# A nanobody against a Nocardia immunity protein

A tryptophan sits one residue from the end of the target, an Immunity protein 35 domain-containing protein from Nocardia (the sequence may be just one domain of it). Two aspartates precede this tryptophan, and the acidic first helix lies alongside it. None of the binders here has been made or assayed: every structure and every effect on binding is a computed prediction.

Target sequence: MWSEAADLELLMDRLAAAGVAMLLRVDVERFDAGRPHWTVLLSGPALYPDNTIRVDAHGLGTGITRGLQRLREHDGDWEWLDDWV

Starting nanobody (VHH): QVQLVESGGGLVQAGGSLRLSCAASRRSLSKYDVAWFRQAPGKEREFVAKISAFSGVTTYGDSVKGRFTISRDKGKNTVYLQMDSLKPEDTAVYYCAAIRFLERLSPTDNYAYWGQGTQVTVSS

Backbone model:
Amino acid sequence: MWSEAADLELLMDRLAAAGVAMLLRVDVERFDAGRPHWTVLLSGPALYPDNTIRVDAHGLGTGITRGLQRLREHDGDWEWLDDWV
Amino acid sequence: QVQLVESGGGLVQAGGSLRLSCAASRRSLSKYDVAWFRQAPGKEREFVAKISAFSGVTTYGDSVKGRFTISRDKGKNTVYLQMDSLKPEDTAVYYCAAIRFLERLSPTDNYAYWGQGTQVTVSS
Repeated sequence: MWSEAADLELLMDRLAAAGVAMLLRVDVERFDAGRPHWTVLLSGPALYPDNTIRVDAHGLGTGITRGLQRLREHDGDWEWLDDWV
Repeated sequence: QVQLVESGGGLVQAGGSLRLSCAASRRSLSKYDVAWFRQAPGKEREFVAKISAFSGVTTYGDSVKGRFTISRDKGKNTVYLQMDSLKPEDTAVYYCAAIRFLERLSPTDNYAYWGQGTQVTVSS
């Protein structure tokens, strides 16, 4: 029943182990305005010293995909993201 | 693009068993949620079973719980549907479908790739 949640949990745990926090948020004002209301925020030690990655999208899957694509371009061992994107 | 081919359909008596195969080519199924659907004449397509890409969690339609089992063989790049205790009501064309996990989180249609189907007929 909750297979999508289980896979999302695995992804978020794997990101955390690599030093990346993922926050998923719906913005009520953007939702009401018909704008990209999903925010995917990537942060944490692996992105230090400077780089929070923020994606606003109309859909959660799109937001996560774009966030991971940008993470993939950062320095570090991110080749494993290819399995998810 | 992944290509899917179903096999293993046929005629079987009620109470019997059948195993369907969904073989993939061009791409590994390891990144894909894979599901079976079925469609009987005059009815809408019905969800049968699903296996998730990464966690391997299985989900079943209410009409098949306890009788059908979905499984994955990564080495053969194939997903199976074991169908036991078959009933005439299980008669349908069975379709295999696949989608990447993150595409399923989009508000778009659920499954991106479909096989052409295999007929299962259960006689009383």

Numbering runs sequentially along each chain, without an antibody scheme. Each mutant is built from, and compared with, the best design so far, called the parent sequence.

## CDR3 and the target's helices

What happens with D33K in CDR1 and F101N+L102I in CDR3? The mutant scores far below the parent sequence. In the parent, the binder's F101 rests against the target's E4, D7, L8 and W84, L102 lies on I64 and T65, and D33 sits near the like charges of E4 and D7. Lysine might relieve that repulsion, but the mutant has no reliable binding pose, and the three effects cannot be separated.

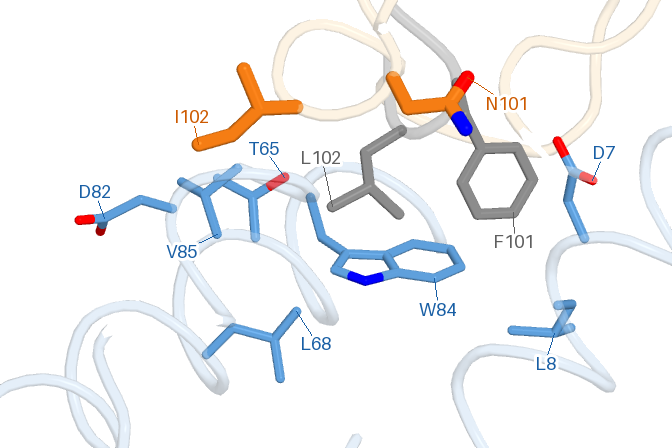
F101N and L102I, laid onto the parent's pose near target D7, L8, T65 and W84, with old side chains gray, new ones orange and target residues blue. In every panel, a dashed line is a polar contact in that particular model; the description keeps to bonds found in a majority of the models.

What does F101H do alone? Predicted affinity is much lower, and the model cannot place the binder with confidence. Histidine keeps a flat ring but is smaller and more polar than phenylalanine, which probably suits the nonpolar surfaces of the target's L8 and W84 poorly.

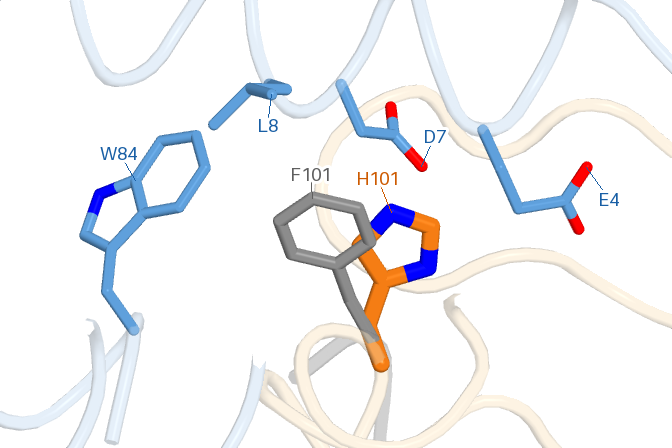
F101H beside target E4, D7, L8 and W84.

And F101W? This mutant is predicted to bind more tightly and becomes the parent sequence. Tryptophan keeps contact with the target's D7, L8 and W84, trades E4 for L11, and adds a hydrogen bond to the W84 backbone. A broader ring with an NH donor seems to fit this spot more fully. Elsewhere, the binder's K31 comes to rest on target V85, while the hydrogen bonds from binder K50 to S3 and from binder R100 to V85 disappear.

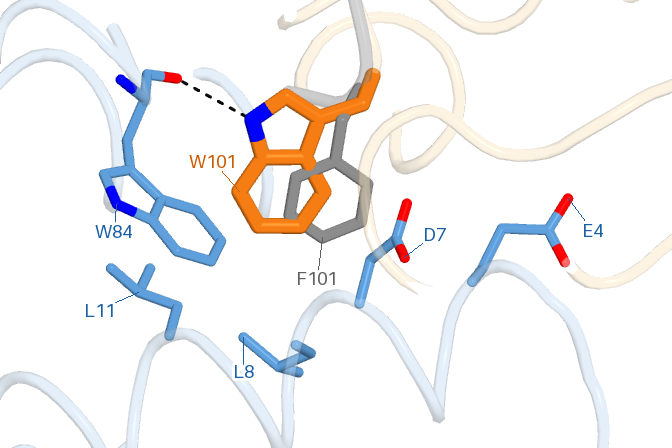
F101W among target E4, D7, L8, L11 and W84.

How does S106D, further along CDR3, fare? It is superior by the score and is carried forward. The parent's serine only grazes the target's G61 and T62. Aspartate nestles against G59 and G61 and hydrogen-bonds to the backbone of L60, G61 and T62, as well as to the T62 side chain. These residues begin a helix, where backbone NH groups lack partners, so the carboxylate probably acts as a helix cap. The binder's L102 also gains contact with target V85.

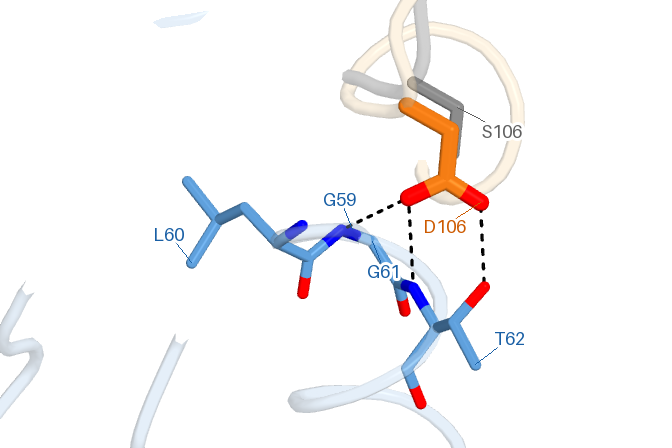
S106D next to target G59, L60, G61 and T62.

What follows from W101N+L102N+L105R, all in CDR3? The mutant is predicted to bind far more weakly, and no dependable pose emerges. Three hydrophobic side chains turn polar at once: W101 by the target's L8, L11 and W84, L102 by I64, T65 and V85, and L105 by E4 and G61. Losing so much nonpolar surface is a plausible cause, though no one substitution can be blamed.

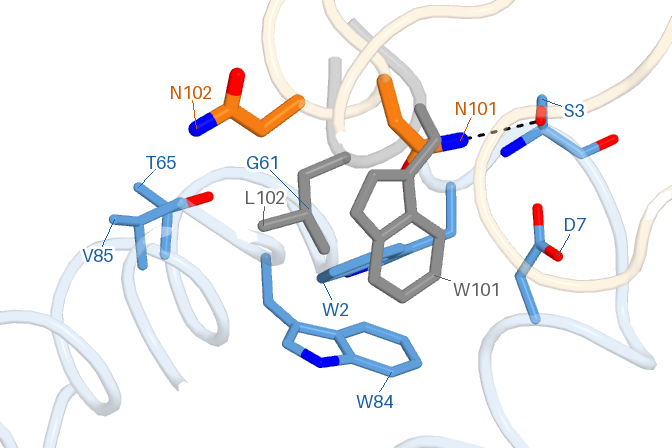
W101N and L102N, with target D7, T65, W84 and V85 among the residues drawn.

## Around E4 and D7

What about one substitution in each CDR, D33T+F54H+R104L? Predicted affinity is higher, and all three enter the parent sequence. T33 replaces a negative charge near the target's E4 and D7 with a hydrogen bond to E4. H54 keeps the phenylalanine's contacts with D7 and W84 and adds a hydrogen bond to the backbone of D83. L104 lies against E4, which the arginine was by now hardly reaching. The binder's S30 also engages target D83, while its K31 gains W84 and loses a hydrogen bond to D82. Each substitution makes chemical sense, but the gain belongs to the set.

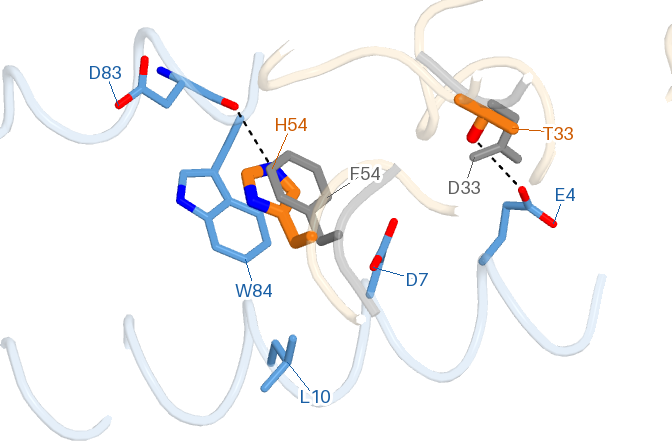
D33T and F54H near target E4, D7, D83 and W84.

## The helix from L60 to T65

Does it matter if a CDR3 leucine becomes its isomer, as in L105I? It does: the mutant scores below the parent sequence. Both side chains touch the target's E4, L60 and G61, so the contacts do not explain the drop. Isoleucine branches closer to the backbone and may sit less comfortably.

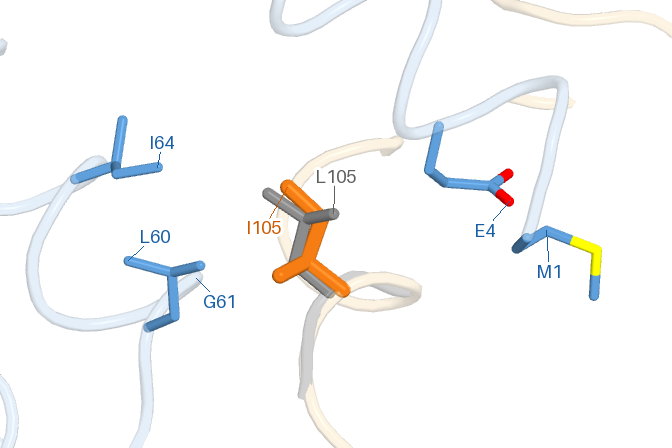
L105I beside target E4, L60, G61 and I64.

What is the effect of L102Q? The mutant is far inferior by the score. Leucine fits against the target's I64, T65 and V85, whereas glutamine makes no lasting contact with the target. The two are similar in size, which suggests that this largely nonpolar patch is a poor home for an amide.

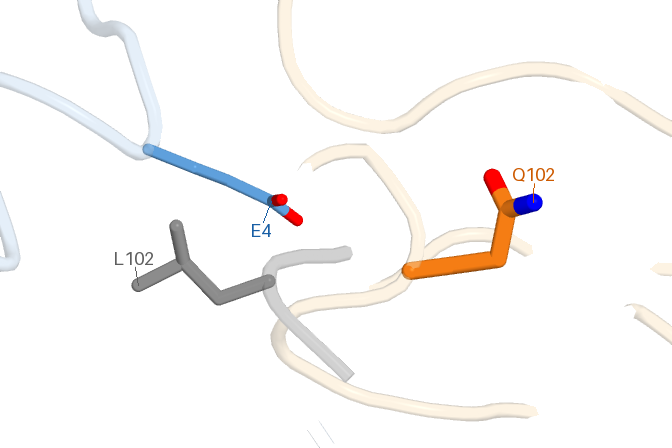
L102Q with target E4, the parent binder laid onto the mutant's pose.

How does D106I compare? Predicted affinity falls a long way. An isoleucine side chain cannot accept hydrogen bonds from the target's L60, G61 and T62, and it finds no stable contact in their place. Other binder residues loosen too: H54 from D7, L102 from V85 and L105 from G61. Together with the serine result, this supports the idea that the aspartate anchors the loop by capping the helix.

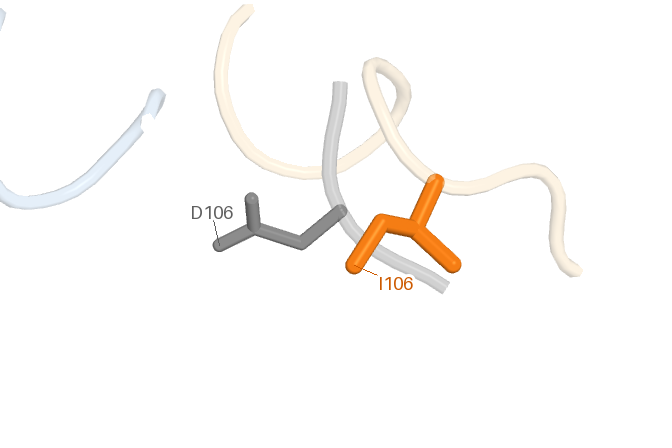
D106I, with the parent binder laid onto the mutant's pose.

## The centre of the interface and its rim

Where does S55H+L102M+L104H, spanning CDR2 and CDR3, land? It lands far below the parent sequence in score. M102 reaches the same target residues as leucine, and H104 even adds a hydrogen bond to E4, but H55 loses the serine's side-chain hydrogen bond to D7. The pose shifts, separating the binder's S30 from target D83 and its L105 from G61. The larger residue at 55 may be responsible, but it is not tested alone.

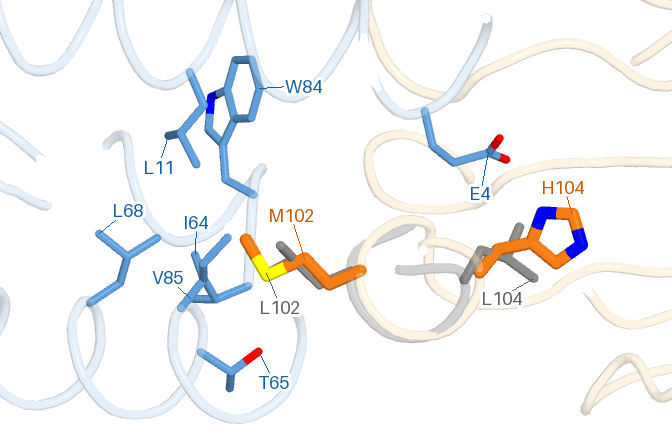
L102M and L104H near target E4, I64, T65 and V85.

What does W101K do on this acidic target? The mutant is predicted to bind much more weakly, with no trustworthy pose. Although the target's E4 and D7 are close, a flexible, charged lysine presumably cannot replace the broad ring that covers L8, L11 and W84. As with histidine, the more polar choice fares poorly here.

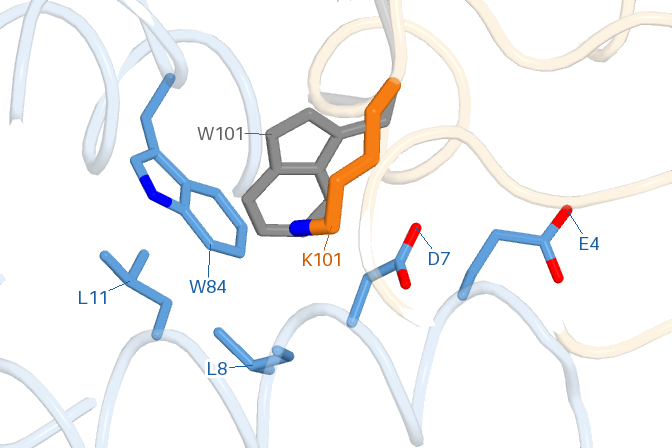
W101K among target E4, D7, L8, L11 and W84.

And S30H+K31F in CDR1, together with K50L in CDR2? By the score this mutant is greatly inferior, and its placement on the target is uncertain. In the parent, S30 hydrogen-bonds to the target's D83, K31 lies along W84 and V85 and bonds to the V85 backbone, and K50 forms a salt bridge with E4. Removing two positive charges that face an acidic surface is probably costly, though the added bulk at 30 and 31 may also matter.

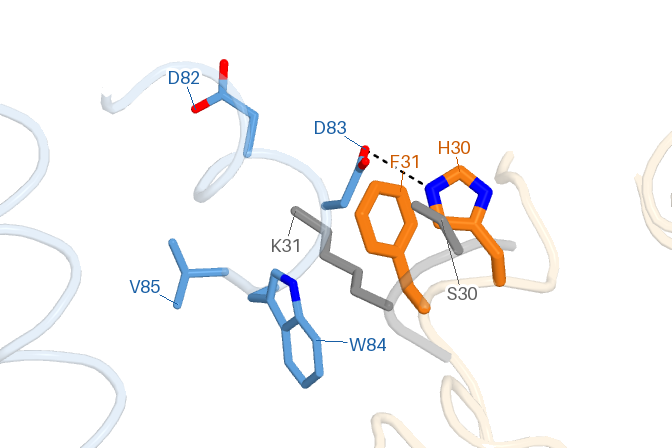
S30H and K31F beside target D82, D83, W84 and V85.

What happens when L105G removes a side chain altogether? Predicted affinity is far lower. Glycine keeps no consistent hold on the target, leaving the leucine's place by E4, L60 and G61 empty. The binder's S30 also loses its hydrogen bond to D83, L102 leaves V85 and D106 leaves G59. Leucine thus appears both to fill space and to steady the surrounding interface.

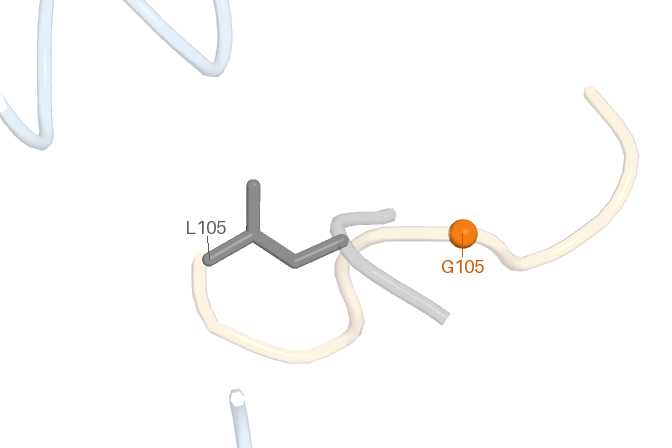
L105G, with the parent binder laid onto the mutant's pose.

How does S30A+W101I+L105Y turn out? It scores well below the parent sequence, by a large margin. A30 gives up the hydrogen bond to the target's D83. I101 touches E4, D7 and W84 but loses L8, L11 and the bond to the W84 backbone. Y105 reaches L8 and hydrogen-bonds to the backbone of E4 and L8, and the binder's S52 gains a bond to D7. These additions apparently do not repay the losses, although the share of each substitution is unknown.

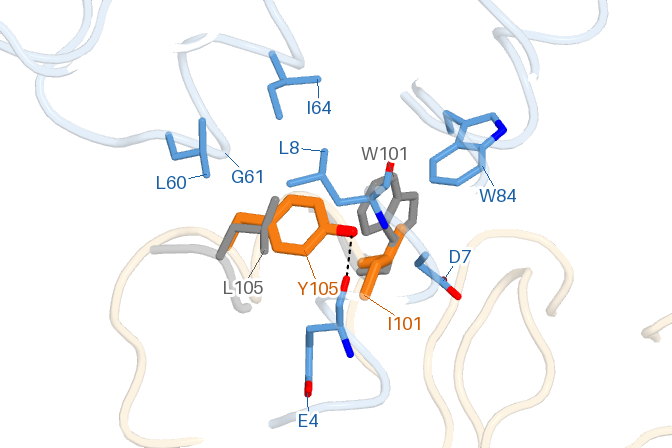
W101I and L105Y among target E4, D7, L8, L60 and W84.

What comes of T33N in CDR1? The mutant is predicted to bind more weakly. Threonine and asparagine both hydrogen-bond to the target's E4, so the contacts leave the difference unexplained. The more compact threonine may simply fit better.

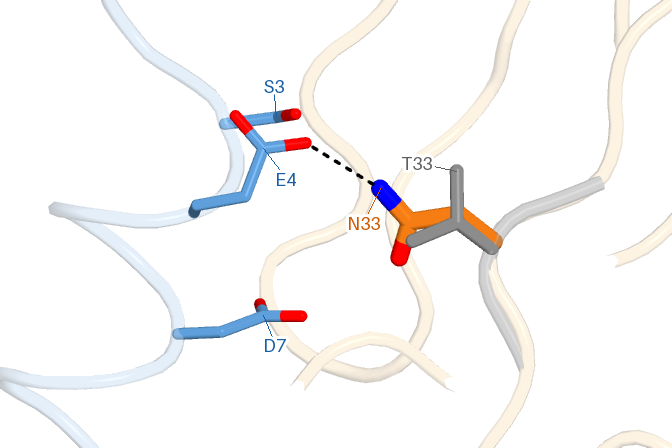
T33N near target S3, E4 and D7.

What about H54R+V57A in CDR2, combined with W101F? Predicted affinity is much lower, and the model settles on no credible pose. The substitutions remove the H54 ring from the target's D7, D83 and W84, shorten V57 where it meets W2 and S3, and undo the tryptophan at 101. Phenylalanine supported a pose in the starting design, so the CDR2 substitutions probably contribute.

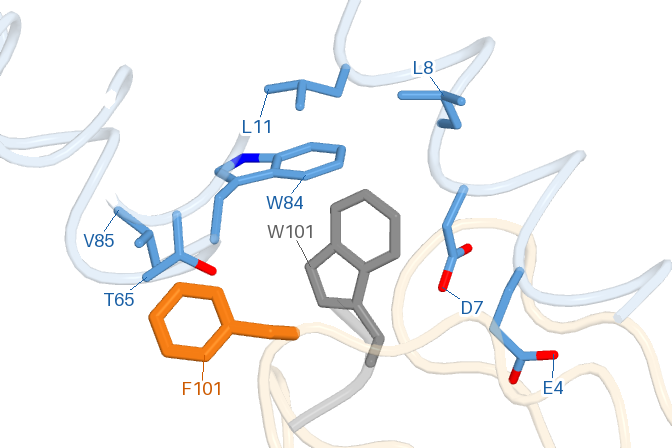
W101F, laid onto the parent's pose near target D7, L8, L11 and W84.

## The whole interface

The best design carries D33T+F54H+F101W+R104L+S106D. It is predicted to bind far more tightly than the starting nanobody, with a confidently modelled interface.

Final sequence: QVQLVESGGGLVQAGGSLRLSCAASRRSLSKYTVAWFRQAPGKEREFVAKISAHSGVTTYGDSVKGRFTISRDKGKNTVYLQMDSLKPEDTAVYYCAAIRWLELLDPTDNYAYWGQGTQVTVSS

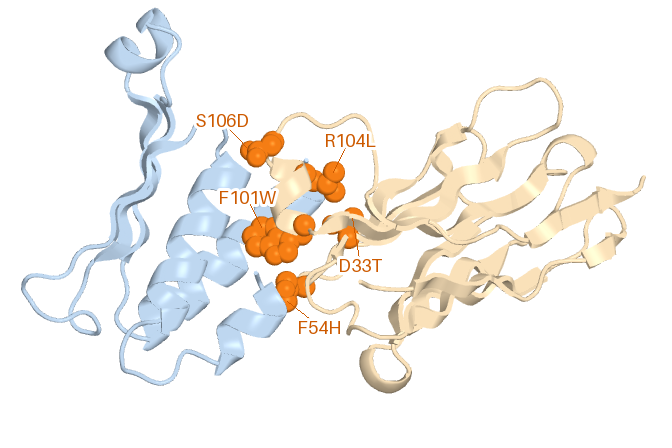
The final complex, with the target pale blue, the binder pale orange and side chains that differ from the start as orange spheres.

The predictions favor a CDR3 with two anchors. One is a large aromatic residue at binder position 101, preferably tryptophan, covering the target's L8, L11 and W84. The other is aspartate at 106, hydrogen-bonded to the start of the helix at L60 to T62. Between them, leucine is favored at 102, against I64, T65 and V85, and at 105, against E4, L60 and G61.

Around this core, the target's acidic residues appear to suit hydrogen-bond donors and well-placed lysines: T33 and K50 at E4, S55 at D7, S30 and H54 at D83, and K31 at V85. L104 also lies against E4. Apart from threonine's edge over asparagine, support for these choices comes only from modelled contacts and combined substitutions.

The predictions argue against histidine or lysine at 101, glutamine at 102, glycine or isoleucine at 105, and a nonpolar residue such as isoleucine at 106. Returning a negative charge to position 33, beside E4 and D7, is probably also best avoided.